Student: The site on holo-[acyl-carrier-protein] synthase poses a chemical problem: its helices mix oily side chains, which prefer burial, with charged ones, which prefer water. How does a nanobody meet such a surface?

The target sequence is: MIIGIGTDIVKISRIHQALTRFGHRFAEKILTEYEMDRFKKHVQPARYLAKRFAVKEAFSKAMGTGIRSPVTWKNIGTTHYPSGAPRLDFSLTLQELVKSRGITHTHLTVTDEENMAIAFVILERD

The starting nanobody is: QLQLQESGPGLVKPSETLSLTCTVSGGSIRTLAYNWGWIRQPPGKGLEWIGHILFLGFASYNPSLENRVTISVDTSKNQFSLKLSSVTAADTAVYYCARFGYDESDPSVLLLDYRGQGTLVTVSS

A model of the two together, with the target as the first chain:
């Protein structure tokens, strides 16, 4: 049973502008440590960050909370299955909330084109 | 439609802190498209930029004021605020809260996009 859906669209140029103005401190406020390590090595860092930003926003909307503790930028991550498909990766604190809400399955898709990054999140319970 | 409404005391004693809040309605402050901030107009003078902030907490301030000014956001209330410490008579002005947008052709430039009605703050004994 679907219990939450969230989506978000991010202009990549806005992320680039923020990175230009504020440097890596802007990314550090948004990214998990794992994501930050990959961001530093990425050939298109603004595009990478835009996708991760969109994921975190989409998840917060699917939860119905927006970004507020424990649904925070640093508690919501993205990693990948062996197939290369993206998946949500929660801190221990956020995982407890997710379980307490009865969420048994999470679905994530992310794409980008030209100046836009888009994320969709679906939350299910059995 | 977007509305920006200033609130706070209209009279502040010298050496104290001027504190104003801007309530935003008809739009969300939680966006990368805009910065939110303050300008003022002292009596008989032009507009002076005070500063602006991105909703994630990244602020920029007028260098002449940066030692005394703090701008903060509260996204849960859709509000942002100004604190100006150690005020003197020179800080008497009409204070406006404002929205700043980026110039698409030159993203290093922020442009005043929208402002509130303004509120007079007088610094007087």
């Amino acid at each position: 049973m679907i219990i939450g859906i969230g989506t978000d669209i991010v202009k990549i140029s806005r992320i680039h502008q923020a990175l230009t103005r504020f440097g890596h401190r802007f990314a550090e406020k948004i990214l998990t440590e794992y994501e930050m390590d990959r961001f530093k090595k990425h050939v298109q860092p603004a595009r990478y960050l835009a996708k991760r930003f969109a994921v975190k926003e989409a998840f917060s909307k699917a939860m119905g909370t927006g970004i507020r503790s424990p649904v925070t930028w640093k508690n919501i991550g993205t990693t990948h299955y062996p197939s290369g498909a993206p998946r949500l990766d929660f801190s221990l604190t956020l995982q407890e909330l997710v379980k307490s809400r009865g969420i048994t399955h999470t679905h994530l898709t992310v794409t980008d084109e030209e100046n836009m990054a888009i994320a969709f999140v679906i939350l299910e319970r059995d | 439609q977007l509305q920006l409404q200033e609130s706070g005391p209209g009279l502040v004693k010298p050496s104290e802190t001027l504190s104003l809040t801007c309530t935003v309605s008809g739009g969300s402050i939680r966006t990368l498209a805009y910065n939110w901030g303050w300008i003022r107009q002292p009596p008989g003078k032009g507009l002076e930029w005070i500063g602006h902030i991105l909703f994630l907490g990244f602020a920029s301030y007028n260098p002449s004021l940066e030692n005394r000014v703090t701008i903060s956001v509260d996204t849960s209330k859709n509000q942002f605020s100004l604190k100006l410490s150690s005020v003197t008579a020179a800080d008497t002005a009409v204070y406006y809260c404002a929205r700043f947008g980026y110039d698409e052709s030159d993203p290093s430039v922020l442009l005043l996009d929208y402002r509130g009605q303004g509120t007079l703050v007088t610094v007087s004994s």

Tutor: Comparing swaps shows what suits it. Every structure and binding outcome here is a computed prediction, not a measurement. Each step edits the best design so far, the template, and is judged against it. Residues are numbered sequentially along each chain, without an antibody scheme.

Student: What happens with A33G in the binder's CDR1 loop, together with L56V in CDR2?

Tutor: The pair is predicted to bind worse. Neither the start nor this variant can be placed reliably on the target, so contacts offer no explanation. Both swaps remove nonpolar surface, but their effects cannot be separated. The start remains the template.

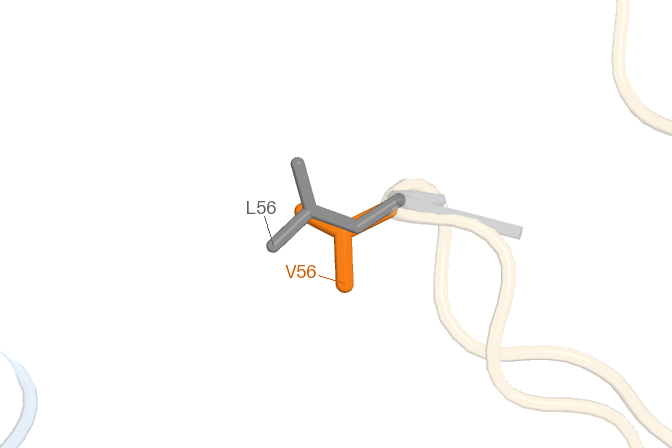
L56V, with the old binder laid onto the new pose, the old side chain gray and the new one orange; target residues, blue in close-ups, are too distant to appear here. In every panel, a dashed line is a polar contact in that particular model; a bond that most other predictions lack is treated as absent in the text.

Student: And F55Y, in CDR2?

Tutor: That is predicted to bind better, and it becomes the template. The nanobody now has a credible position, with Y55 lightly brushing target F53, E57 and W73. Tyrosine keeps the ring and adds a hydroxyl, which may suit a border between aromatic and charged residues, though such faint contact explains little.

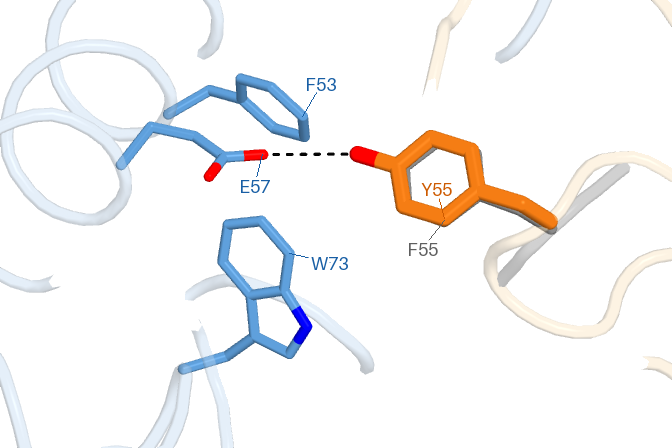
F55Y beside target F53, E57 and W73.

Student: What does A33K do in CDR1?

Tutor: Predicted binding is worse, so alanine stays. A33 just grazes target R14, whereas with lysine the binder's placement becomes uncertain. A long, positive side chain next to an arginine could bring both crowding and repulsion.

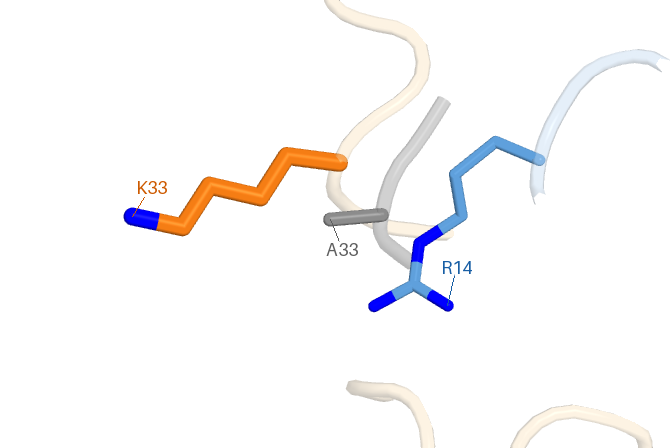
A33K near target R14.

Student: How about its neighbor, with L32I?

Tutor: This swap is also predicted to bind worse. The template's L32 rests against target R14, I15 and F53, while the isoleucine variant has no dependable docking. The two side chains are isomers, so shape is the likely issue: isoleucine branches closer to the backbone. Leucine is kept.

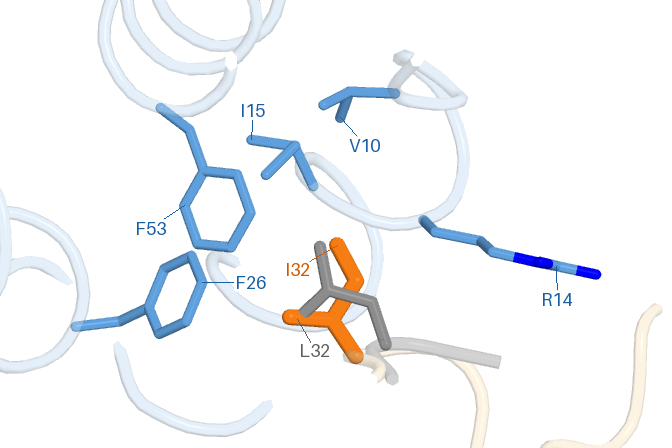
L32I among target V10, R14, I15, F26 and F53.

Student: What comes of F58L in CDR2?

Tutor: It is predicted to bind better and is carried forward. Leucine lies against the same target residues as phenylalanine: F22, R25, F26 and K29. Arginine and lysine have hydrocarbon stems, so they too can offer nonpolar surface.

The differences lie elsewhere. Binder L54 gains contact with target F26, and binder L56 with target I30, while binder H52 replaces N35 in hydrogen bonding to target R21. The backbone of L56 loses its hydrogen bond to target K29, and binder Y102 leaves target R14. The smaller side chain may let CDR2 settle more snugly.

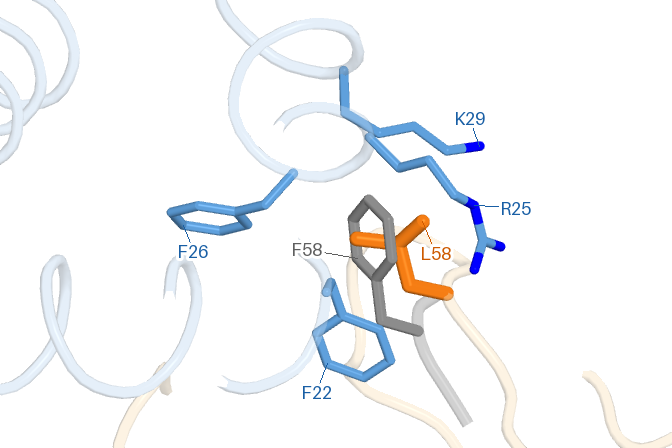
F58L with target F22, R25, F26 and K29.

Student: How does L32M compare with that template?

Tutor: It is predicted to bind far worse, and L32 stays. Leucine now nestles among target R14, I15, F26 and F53, but methionine leaves no trustworthy arrangement to inspect. Both are hydrophobic, so perhaps a flexible, unbranched chain fills this space less well.

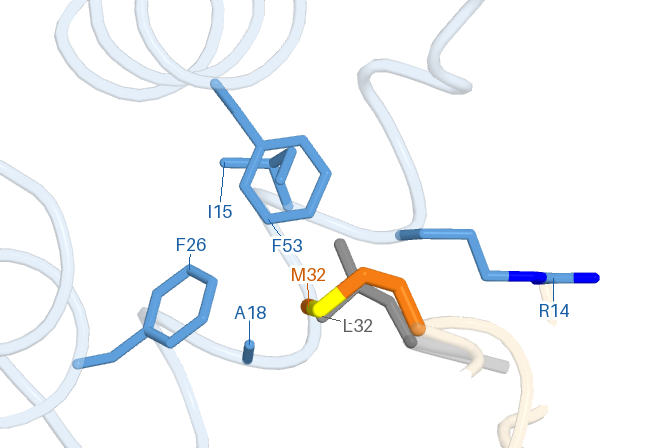
L32M among target R14, I15, A18, F26 and F53.

Student: What about Y55K?

Tutor: The prediction is much worse binding, so tyrosine remains. Its light contacts with target F53, E57 and W73 give way to an unresolved placement. Lysine might seem a natural partner for that glutamate, but nothing supports such a pairing here. The ring may matter more than its sparse contacts suggest.

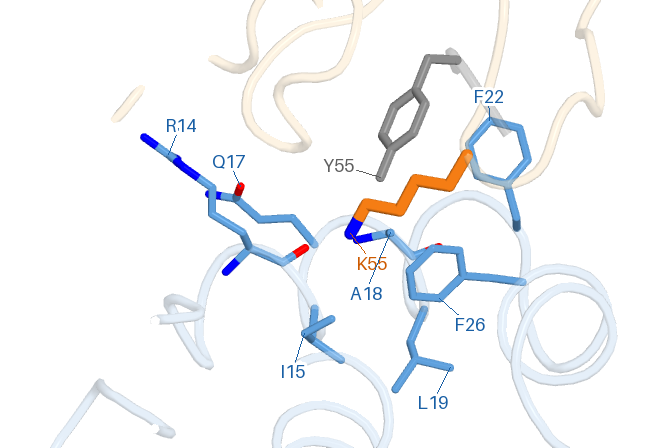
Y55K, laid onto the earlier design's pose, with target R14, I15, Q17, A18, L19, F22 and F26.

Student: Suppose the swap is L58S?

Tutor: Then the nanobody is expected to bind far worse, and the template is unchanged. L58 covers target F22, R25, F26 and K29, while the serine variant finds no convincing position. A short, polar side chain probably cannot shield those rings and stems from water.

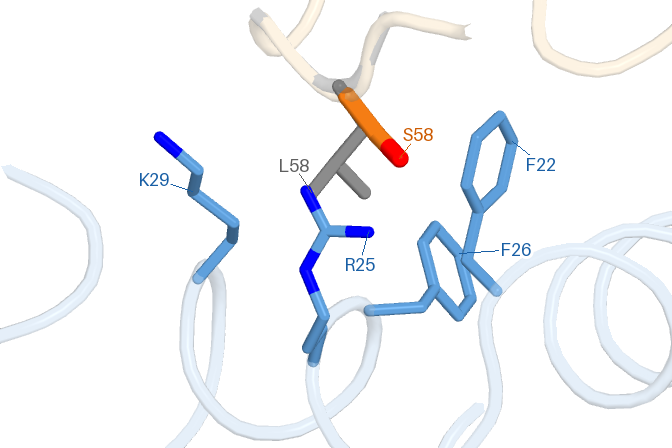
L58S, laid onto the earlier design's pose, beside target F22, R25, F26 and K29.

Student: And Y55W combined with L58G?

Tutor: Together they are predicted to bind far worse, and neither is kept. In the template, Y55 skims the target near W73 and L58 leans on the target's F22 and F26 patch; afterward, the docking is too uncertain to read. Glycine removes a side chain, which could hurt as serine seems to, and tryptophan adds bulk. This step cannot apportion the blame.

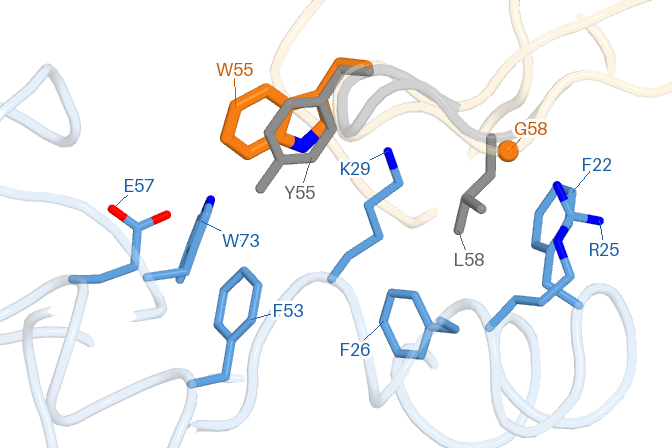
L58G and Y55W, laid onto the earlier design's pose, with target F22, R25, F26, K29, F53, E57 and W73.

Student: In CDR3, what does S108N do?

Tutor: It is predicted to bind better, so N108 enters the template. Serine and asparagine both hydrogen bond to target R21 through the binder's backbone. That bond needs neither side chain in particular, and the contacts leave the gain unexplained.

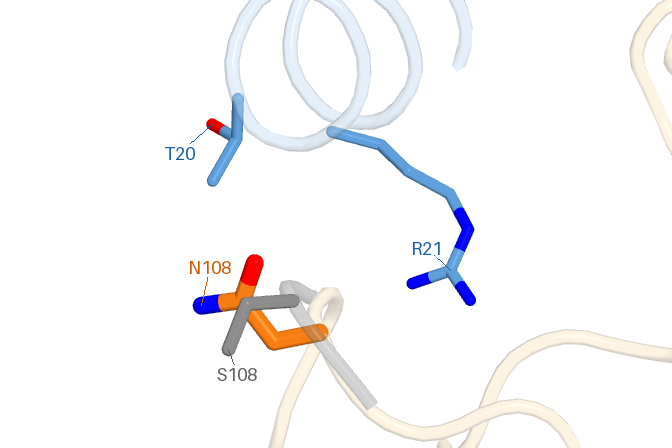
S108N next to target T20 and R21.

Student: What follows from L56I in CDR2 plus V109T in CDR3?

Tutor: Modelled binding is worse, and both swaps are dropped. L56 sits against target F26, I30 and W73; isoleucine keeps these and adds target K29 and F53. V109 has a glancing contact with target R21, while threonine has no consistent partner. Elsewhere, binder Y55 gains a hydrogen bond to target E57, and binder L58 loses touch with target K29. Neither swap is isolated, but added contacts evidently do not guarantee a better prediction.

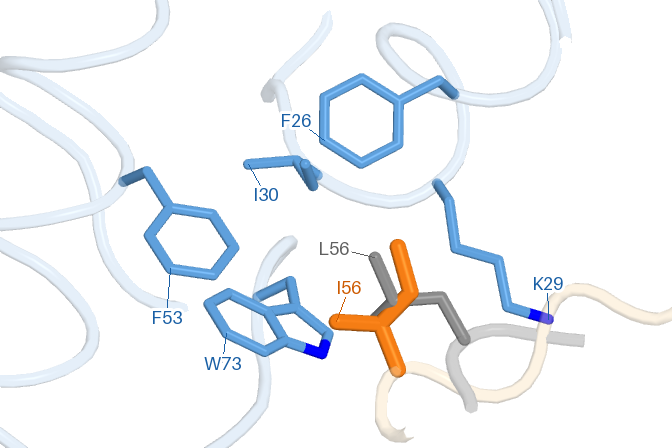
L56I among target F26, K29, I30, F53 and W73.

Student: How does L32V fare?

Tutor: It is predicted to bind far worse, so leucine is retained. In this comparison both side chains meet target F26 and F53, and binder L56 even gains contact with target K29. The contacts do not account for the drop. Valine is shorter and, like isoleucine, branches near the backbone, so it may fit the same neighbors less closely.

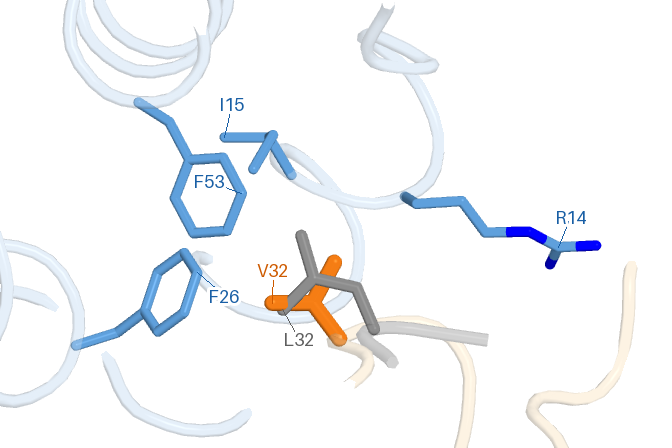
L32V with target R14, I15, F26 and F53.

Student: What about A59D and S60D together in CDR2?

Tutor: This pair is predicted to bind better, and both join the template. Beforehand, A59 only brushes target F22, and S60 target R21 and F22. Now D59 forms a salt bridge and a backbone hydrogen bond with target R25, while D60 forms a salt bridge with target R21. Matching negative carboxylates to positive arginines plausibly explains the gain, though neither swap can take the credit alone.

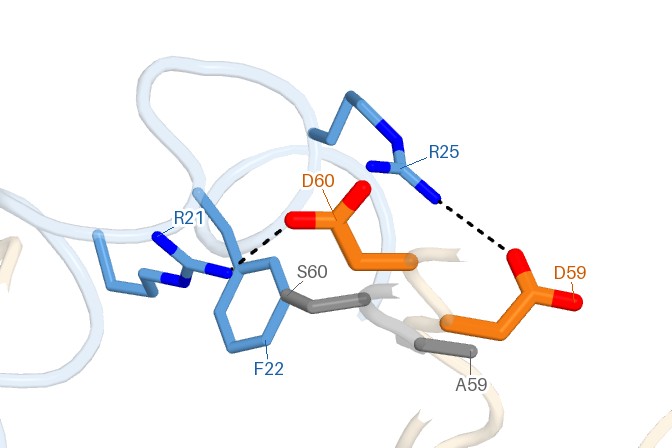
S60D and A59D beside target R21, F22 and R25.

Student: And N108S, which restores the serine?

Tutor: It is predicted to bind better, so the template returns to S108. The backbone hydrogen bond to target R21 persists, and again the contacts give no reason. The opposite swap is favored before the aspartates arrive, so the preference may depend on context or reflect variability in the predictions.

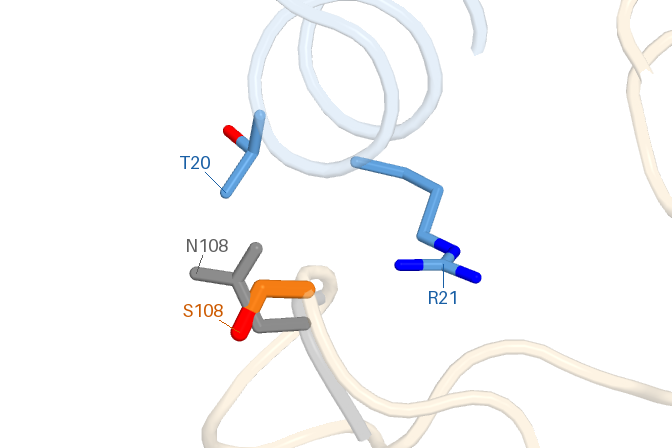
N108S next to target T20 and R21.

Student: What happens with L32Y?

Tutor: Binding is predicted to be far worse, and L32 stays. Tyrosine keeps leucine's contacts with target R14, I15, F26 and F53, reaches target V10, and hydrogen bonds to the backbone of target K11. However, binder D59 loses its salt bridge and backbone hydrogen bond to target R25. Binder D60, which also bridges to that arginine in this template, loses that link too. The larger ring may shift the nanobody, gaining local contact at the expense of charge pairing elsewhere.

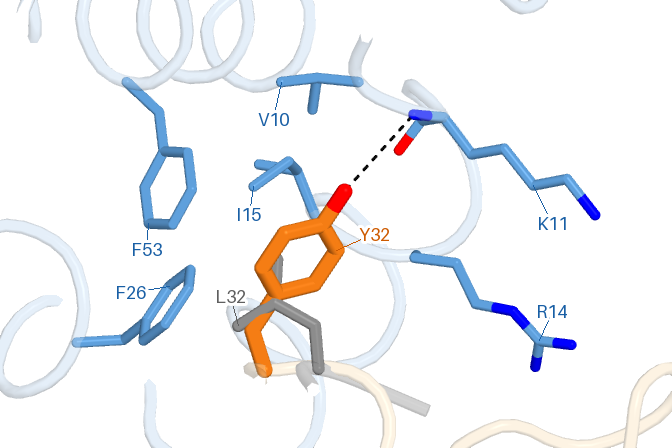
L32Y among target V10, K11, R14, I15, F26 and F53.

Student: Which design comes out best overall?

Tutor: The one carrying F55Y, F58L, A59D and S60D. It is predicted to bind far better than the start, and its interface is modelled with confidence.

Its sequence is: QLQLQESGPGLVKPSETLSLTCTVSGGSIRTLAYNWGWIRQPPGKGLEWIGHILYLGLDDYNPSLENRVTISVDTSKNQFSLKLSSVTAADTAVYYCARFGYDESDPSVLLLDYRGQGTLVTVSS

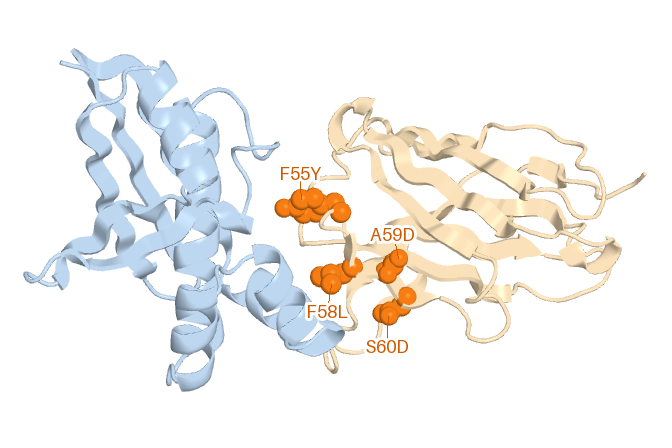
The whole final complex, with the target pale blue, the binder pale orange and side chains that differ from the start as orange spheres.

Student: So what does this target want from a binder?

Tutor: The predictions favor leucines gathered around target F26. Binder L32 also reaches target R14, I15 and F53, binder L54 and L58 cover target F22, and binder L56 meets target W73. Position 32 looks demanding, since leucine beats isoleucine, methionine, valine and tyrosine. At 58, leucine beats both the larger phenylalanine and the small, polar serine. At 55, tyrosine is preferred to phenylalanine or lysine, despite making little contact.

Around that nonpolar center, the predictions favor complementary charge. Binder D59 and D60 pair with target R25, D60 also pairs with target R21, and binder R30 with target E57. In CDR3, Y102, P107 and L110 lie along the target's Q17, T20 and R21 stretch, and the backbone of S108 bonds to that same arginine. No swap probes binder R30, L54, Y102, P107 or L110, so their roles rest on the modelled structure alone.

The predictions argue against lysine at binder position 33 or 55, against reshaping L32 or stripping L58 of its nonpolar bulk, and against accepting extra local contacts without checking what the rest of the interface loses.